# Fitting a nanobody to a DUF1573 protein

The surface this nanobody covers on a DUF1573 domain-containing protein from Bacteroidota is mostly loops, where proline, isoleucine and methionine lie among charged and polar residues. All structures here are computed, and each outcome is inferred from how a prediction model scores the interface, not measured.

Target: MKKFIITAFIAVSGMIAQAQTTPEVENKKQADIAFDKETHDFGAIPQNIPATYTFTFKNSGKEPLIVTNAVASCGCTTPEWTKEPIMPGKKGFIKATYNAASLGVFNKAVTVMSNGKKGTLTLYIKGDVKAPGEIQPGSKTVN

Starting nanobody: QVQLQESGGGLVQAGGSLRLSCAASGNISSFLLIGWYRQAPGKEREFVAAITRSGKTYYADSVKGRFTISRDNAKNTVYLQMNSLKPEDTAVYYCASDLHTYWGQGTQVTVSS

Predicted starting complex, target first:
């Protein structure tokens, strides 16, 4: 039988110490942007045929969510997003279109800015651009 | 830098009305969304109402049909008209920007039964 009794009182002050004093960032009800996934791989795609993926998210907070901007890491990628406020529990999107002009492997970032708890976050699209005739007969662009 | 100042709070009987004002020292038209939040004693702050730059309005379910948000860009001011007030509307009311960067000091609203 162990003689040292571990004190069980550790959680009380720690949990209470999370009591917030800064309304702009510590509010548990603040909007929160929650993506189903944050990276999409197009696989092999044909050159000069634009590839588009739509990242879906939910506002998991209790306050209205606004995506204030989405910025691509290069001019080769065009972001689009839900412009209207996304109410608690509702869904919005970030759409990313890659122009596929340059051959080869790519990994491009879209930085999403919002009034949510995370502030900014990064989405990724990747793949491998192939010239016409380089794509294997059974090799197709996935959805 | 923008400062927000709430006014118009007070004590009112249930069923009464109040109009809150939020005056900004900066350019309010730069905000995508500006609105009202409230915090009752012992509760976390909650969303009340918001208005977009284009004039579209949003309300919490608990205040729909009773509260009306509006803005006057020339006066750099946002208003909250509160009608049919209930004791559960008792709270400190805050005006805030869409980025949570700017918050006012709050105005107390007390609704007596």
């Amino acid at each position: 039988m162990k003689k040292f009794i571990i004190t069980a009182f550790i959680a009380v002050s720690g949990m209470i110490a999370q009591a917030q004093t800064t309304p702009e960032v510590e509010n548990k009800k603040q909007a929160d942007i929650a993506f189903d996934k944050e990276t999409h791989d197009f696989g092999a795609i044909p050159q000069n045929i634009p590839a588009t993926y739509t990242f879906t998210f939910k506002n998991s907070g209790k306050e209205p969510l606004i995506v204030t901007n989405a910025v691509a890491s290069c001019g080769c990628t065009t972001p689009e997003w839900t412009k209207e406020p996304i109410m608690p529990g509702k869904k919005g999107f970030i759409k990313a279109t890659y122009n596929a002009a340059s051959l080869g492997v790519f990994n491009k970032a879209v930085t999403v800015m919002s009034n949510g708890k995370k502030g900014t976050l990064t989405l990724y699209i990747k793949g491998d651009v192939k010239a016409p005739g380089e794509i294997q007969p059974g090799s197709k662009t996935v959805n | 830098q923008v400062q927000l100042q709430e006014s118009g709070g007070g004590l009112v009987q249930a069923g009464g009305s109040l109009r809150l004002s939020c005056a900004a020292s900066g350019n309010i038209s730069s905000f995508l969304l500006i609105g009202w939040y409230r915090q009752a004693p012992g509760k976390e702050r909650e969303f009340v109402a918001a208005i977009t730059r284009s004039g579209k309005t949003y309300y919490a379910d608990s205040v729909k049909g009773r509260f009306t948000i509006s803005r006057d860009n020339a006066k750099n001011t946002v208003y909250l008209q509160m009608n049919s007030l209930k004791p559960e509307d008792t709270a400190v009311y805050y005006c805030a920007s869409d980025l949570h960067t700017y918050w006012g000091q709050g105005t107390q609203v007390t609704v007596s039964s």

Numbering is sequential along each chain. Each candidate is made from, and compared with, the best design so far, called the incumbent. All replacements are in the nanobody, whose binding loops are CDR1, CDR2 and CDR3.

## Candidate 1: K56G, Y58F, H100G

Problem: In CDR2, K56 forms a salt bridge with target E84, while Y58 hydrogen-bonds to it and touches target P85 and M87. In CDR3, H100 meets target Q30 and N115. What do K56G, Y58F and H100G do together?

Solution: Predicted binding is far weaker, with no reliable pose. Removing both polar links to E84 may contribute.

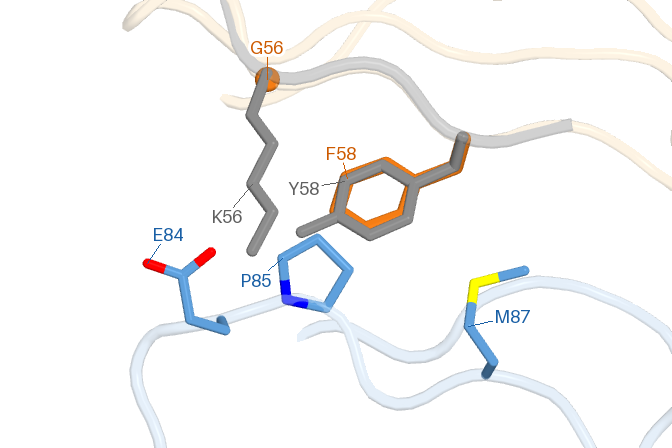
Y58F and K56G on the incumbent's pose, with old side chains gray, new ones orange, and target E84, P85 and M87 blue. Here and below, any dashes link polar atoms that lie close in one sampled model; a bond that most other predictions lack is treated as absent in the text.

## Candidate 2: Y58F

Problem: Y58F keeps the ring that rests on target P85 and M87 and removes the hydroxyl. How does it fare alone?

Solution: It comes out behind in the prediction and cannot be placed confidently. A ring here may need its hydrogen bond to target E84.

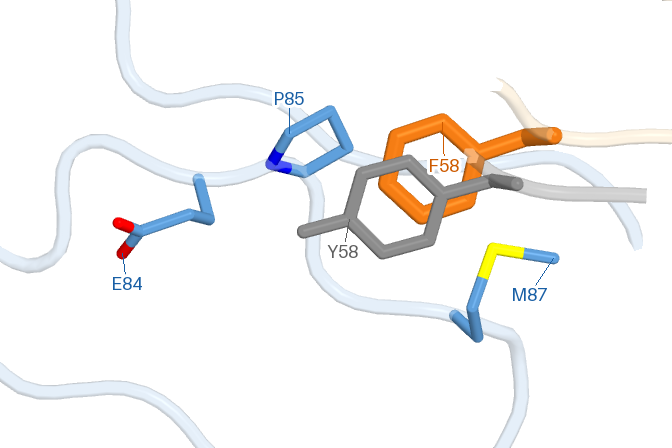
Y58F beside target E84, P85 and M87.

## Candidate 3: L33Y, Y58P, D98N

Problem: L33 in CDR1 touches target P64, I66 and P85, Y58 bonds to target E84, and D98 in CDR3 has a backbone hydrogen bond with target N115. What follows from L33Y, Y58P and D98N?

Solution: The modelled interaction gets much weaker and the pose uncertain. Tyrosine may crowd the interface, or proline may distort the backbone.

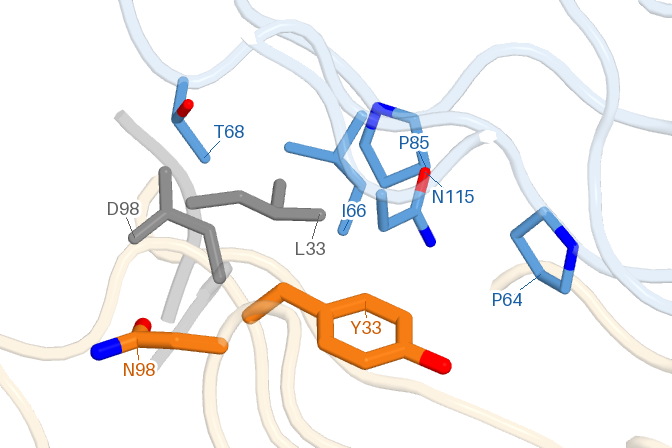
L33Y and D98N near target I66, P85 and N115.

## Candidate 4: L32H, L33M, D98E

Problem: L32 in CDR1 lies against target I66 and T68, L33 against target P64, I66 and P85, and D98 bonds to target N115. How do L32H, L33M and D98E compare?

Solution: This candidate is superior by the score and becomes the incumbent. Those contacts all persist, and E98 also reaches I66. Longer, flexible side chains at 33 and 98 may fit better, but no single replacement can be credited.

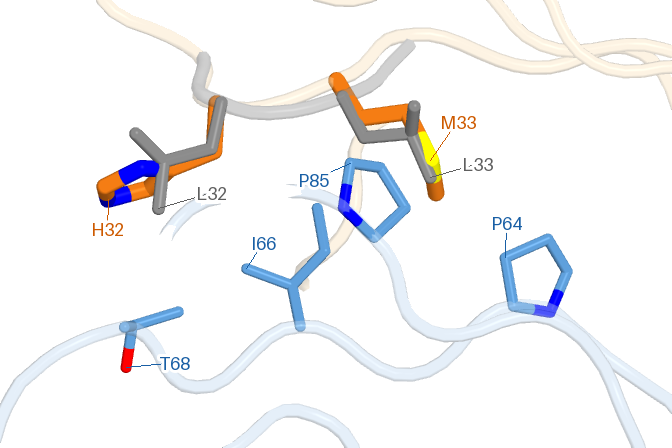
L33M and L32H near target P64, I66, T68 and P85, with the old binder laid onto the new pose.

## Candidate 5: S54R, Y58I, E98T

Problem: S54 in CDR2 grazes target E84, Y58 bonds to it, and E98 meets target I66 and N115. What happens with S54R, Y58I and E98T?

Solution: Predicted binding is weaker. In a shifted pose, I58 touches target P64, P85 and M87, R54 finds no lasting partner, and T98 only brushes N115. The lost hydrogen bonds may outweigh contacts gained elsewhere.

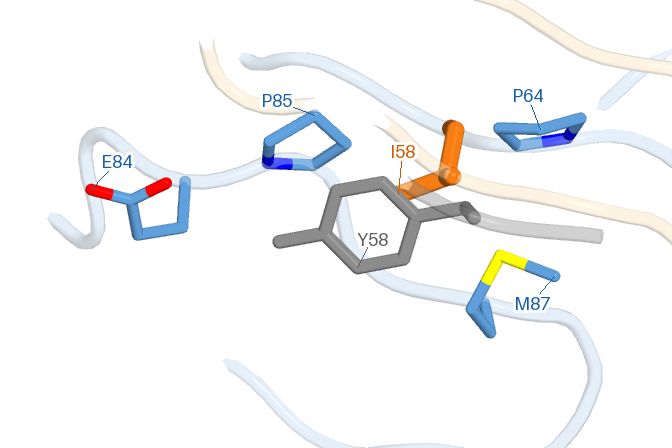
Y58I beside target P64, E84, P85 and M87.

## Candidate 6: K56F

Problem: In the incumbent, K56 leans against target E84. What does K56F do?

Solution: It is far inferior by the score. Without a dependable pose, contacts cannot explain why.

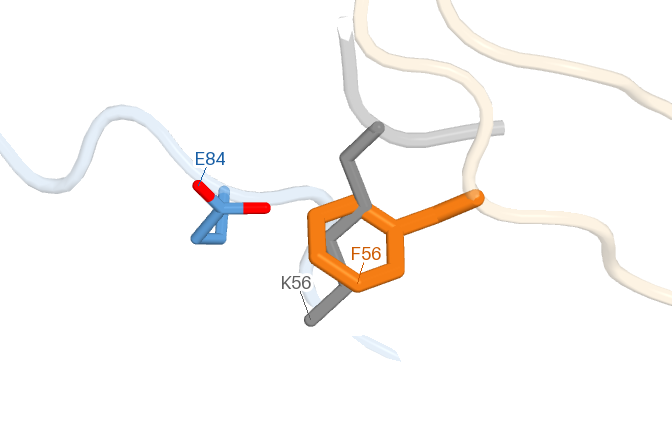
K56F beside target E84.

## Candidate 7: T52K

Problem: T52 in CDR2 rests on target P85. How does T52K fare?

Solution: The modelled interaction gets far weaker, and no clear pose emerges. A long, charged side chain probably suits this nonpolar contact poorly.

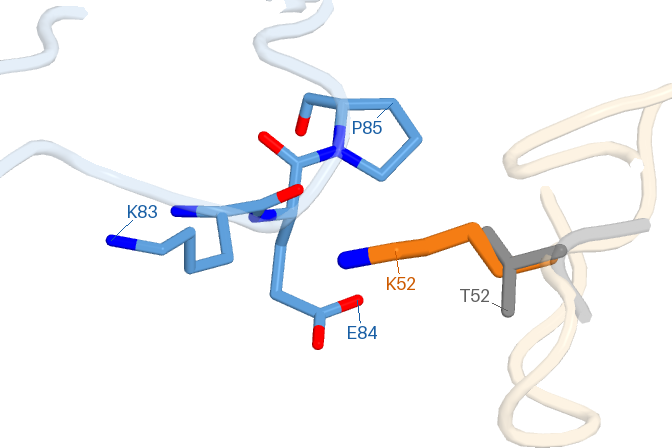
T52K on the incumbent's pose, near target K83, E84 and P85.

## Candidate 8: M33Y, S54T, E98T

Problem: M33 covers target P64, I66 and P85, S54 grazes target E84, and E98 meets target I66 and N115. What comes of M33Y, S54T and E98T?

Solution: The candidate falls far behind in the prediction, its placement unresolved. It shares Y33 with candidate 3 and T98 with candidate 5, so either could contribute.

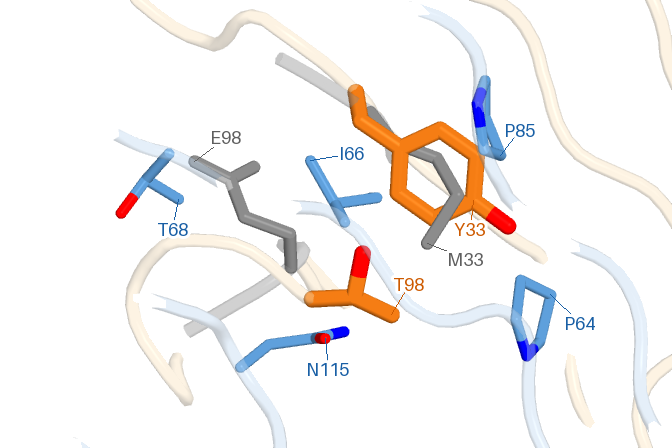
M33Y and E98T near target I66, P85 and N115.

## Candidate 9: T52I, Y58Q, E98S

Problem: T52 touches target P85, while Y58 and E98 bond to target E84 and N115, respectively. What is the effect of T52I, Y58Q and E98S?

Solution: Predicted binding is much weaker. No trustworthy pose is available to separate the causes.

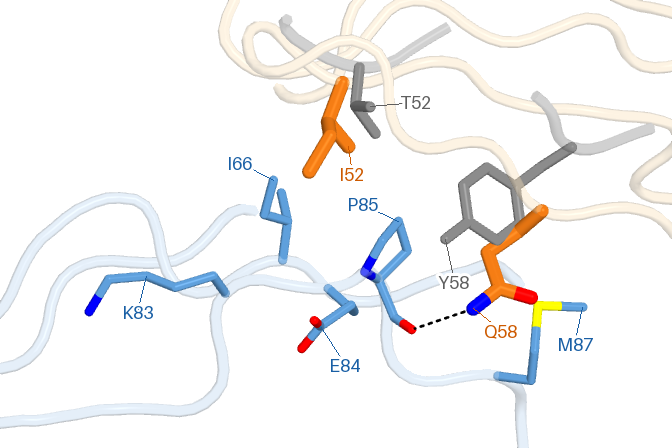
Y58Q and T52I near target E84, P85 and M87.

## Candidate 10: T52L

Problem: T52L puts a larger, nonpolar side chain where threonine meets target P85. How does it compare?

Solution: It is inferior by the score. L52 still touches P85, but the nanobody shifts, parting H32 from target I66 and M33 from target P64 as other contacts form. The extra bulk probably displaces CDR1.

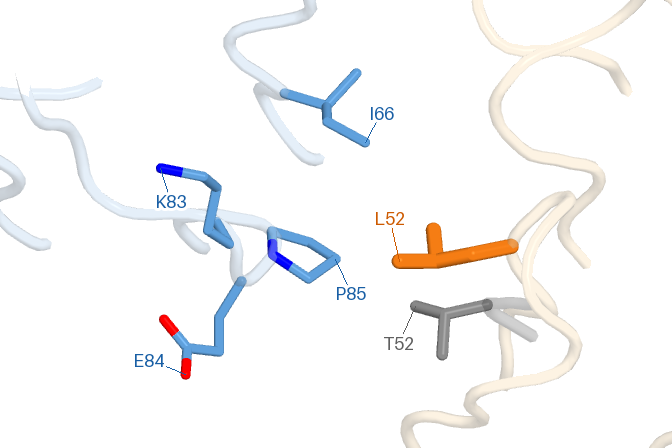
T52L near target I66, E84 and P85.

## Candidate 11: Y58A, L99F, H100R

Problem: Y58 bonds to target E84 and covers target P85 and M87. In CDR3, L99 has no regular partner and H100 grazes target E63. What do Y58A, L99F and H100R do?

Solution: The modelled interaction gets stronger, and all three are carried forward. A58 retains P85 and M87, F99 meets target S114 and N115, and R100 forms a salt bridge with E63. The pose shifts, shedding some CDR1 and framework contacts. The E84 hydrogen bond appears dispensable here, perhaps because alanine lets the nanobody settle differently.

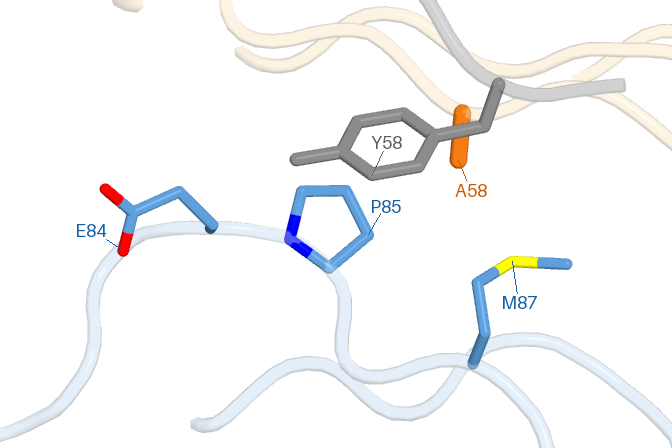
Y58A beside target E84, P85 and M87.

## Candidate 12: K56F

Problem: K56 still leans against target E84. What does K56F do in this incumbent?

Solution: It comes out ahead in the prediction and is kept. F56 lies against target K83 and E84, although A58 loses target M87. The contrast with candidate 6 shows that context matters: removing the nearby Y58 ring may have made room for this one.

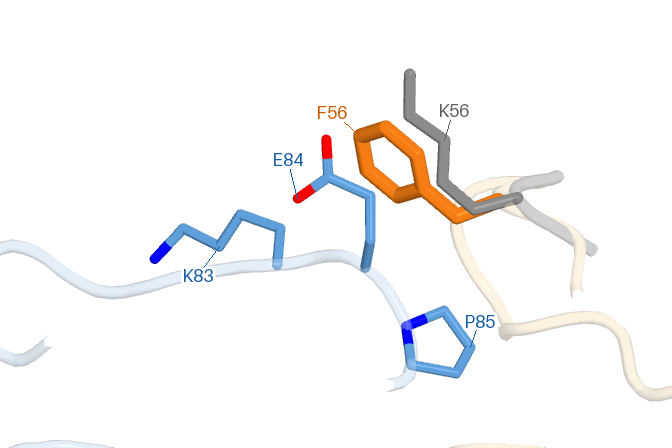
K56F beside target K83, E84 and P85.

## Candidate 13: T52K

Problem: T52 now touches both target I66 and P85. How does T52K fare here?

Solution: Predicted binding is again far weaker, with no settled pose. Lysine seems too long or too charged in either setting.

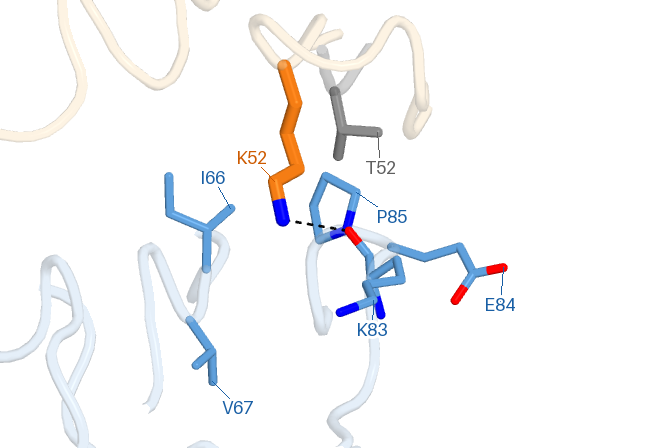
T52K near target I66, K83, E84 and P85.

## Candidate 14: A58S, E98D, R100G

Problem: A58 touches target P85, E98 bonds to target N115, and R100 pairs with target E63. What follows from A58S, E98D and R100G?

Solution: The result is far inferior by the score. The pose moves and S58 hydrogen-bonds to the P85 backbone, but neither D98 nor G100 holds a contact. Loosening CDR3 may cost more than the new bonds supply.

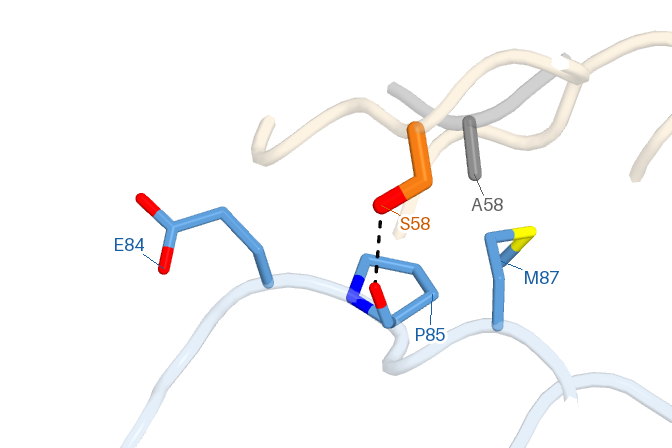
A58S beside target E84, P85 and M87.

## Candidate 15: H32Q, M33L, R100K

Problem: H32 touches target T68, M33 covers target I66 and P85, and R100 pairs with target E63. How do H32Q, M33L and R100K compare?

Solution: The modelled interaction gets much weaker. Q32 keeps T68, and K100 keeps the salt bridge while bonding to the backbone of target K29. However, the pose shifts, and L33 loses P85, T52 loses I66 and E98 loses target N115, which may explain the drop.

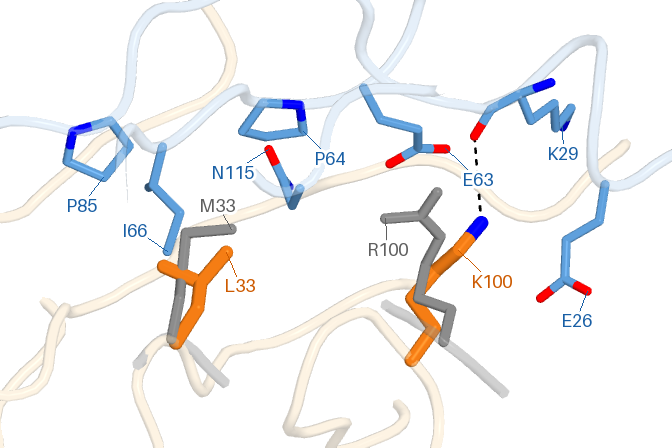
R100K and M33L near target K29, E63, I66 and P85.

## Candidate 16: M33Y

Problem: M33 lies against target I66 and P85. What does M33Y do alone?

Solution: It lands far behind in the prediction. Y33 keeps I66 and hydrogen-bonds to target N115, but leaves P85, while E98 loses N115 and framework R45 loses target K29. The rigid ring probably pushes the nanobody out of position.

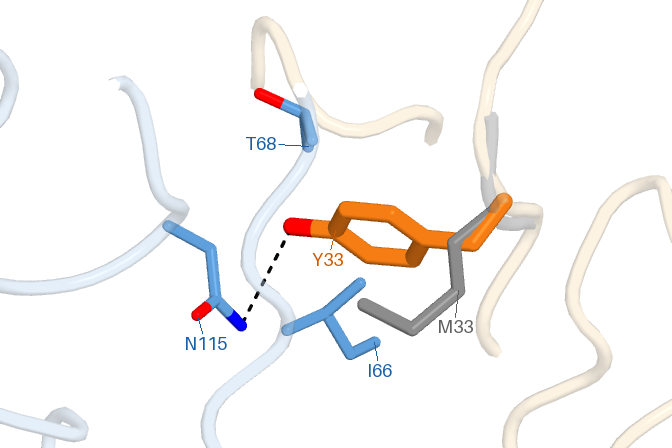
M33Y near target I66, T68 and N115, with the old binder laid onto the new pose.

## Candidate 17: F99L

Problem: F99 rests against target N115. What happens when F99L restores leucine?

Solution: Predicted binding is about the same, and the incumbent stays. L99 makes no lasting contact, suggesting that the ring adds little.

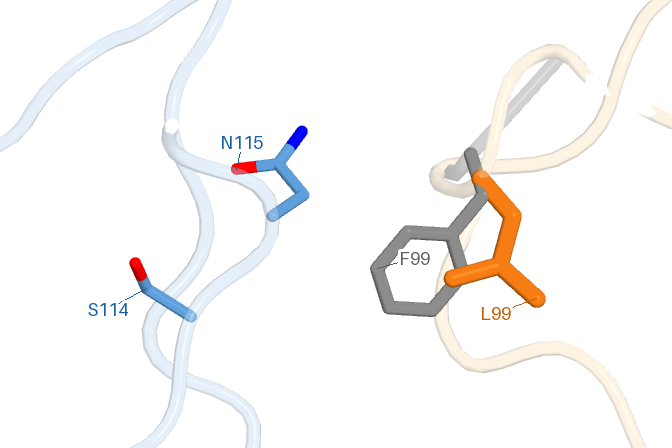
F99L beside target S114 and N115.

## Candidate 18: R100H

Problem: R100 forms a salt bridge with target E63. What happens when R100H restores histidine?

Solution: The two are roughly level by the score, so R100 stays. H100 only brushes target N27 and E63, so the bridge seems optional. With candidate 17, this points to Y58A as the source of candidate 11's gain, though it is never tested alone.

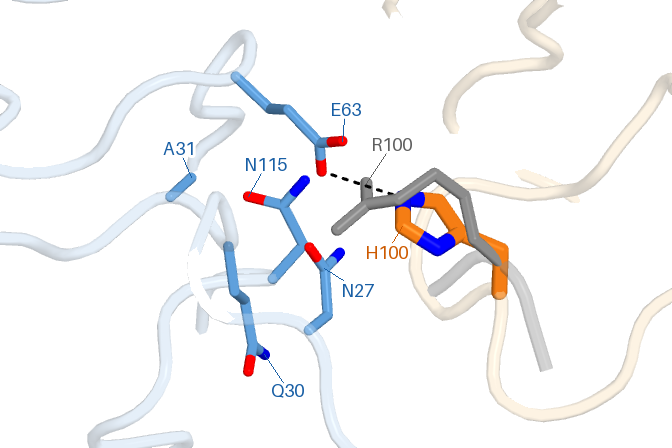
R100H near target N27, Q30 and E63.

## The resulting design

Candidate 12 is the best overall, carrying L32H, L33M, K56F, Y58A, D98E, L99F and H100R. Its predicted binding is far stronger than the starting design's, and its modelled interface is moderately confident.

Final nanobody: QVQLQESGGGLVQAGGSLRLSCAASGNISSFHMIGWYRQAPGKEREFVAAITRSGFTAYADSVKGRFTISRDNAKNTVYLQMNSLKPEDTAVYYCASEFRTYWGQGTQVTVSS

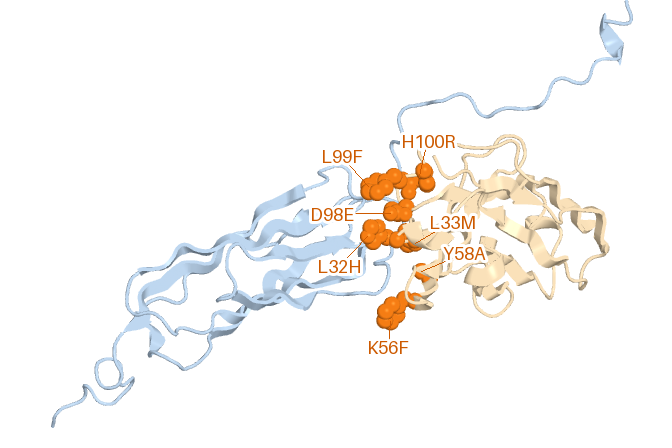
The final complex, with the target pale blue, the nanobody pale orange and side chains that differ from the start as orange spheres.

## What this target wants from a binder

The predictions favor covering target I66 and P85 with a flexible, nonpolar methionine at nanobody position 33 and a compact threonine at 52. They favor phenylalanine at 56, against target K83 and E84, but only in the design that has a small alanine at 58.

Around this center, H32 meets target T68 and E98 holds target N115, though neither is tested alone. The framework also takes part, with F47 on target P64 and M87, and E44 and R45 at target K29. Position 99 accepts phenylalanine or leucine, and 100 arginine or histidine.

The predictions argue against tyrosine at 33, lysine or leucine at 52, and pairing F56 with Y58. Shortening E98 is also suspect, although that evidence comes only from combined replacements.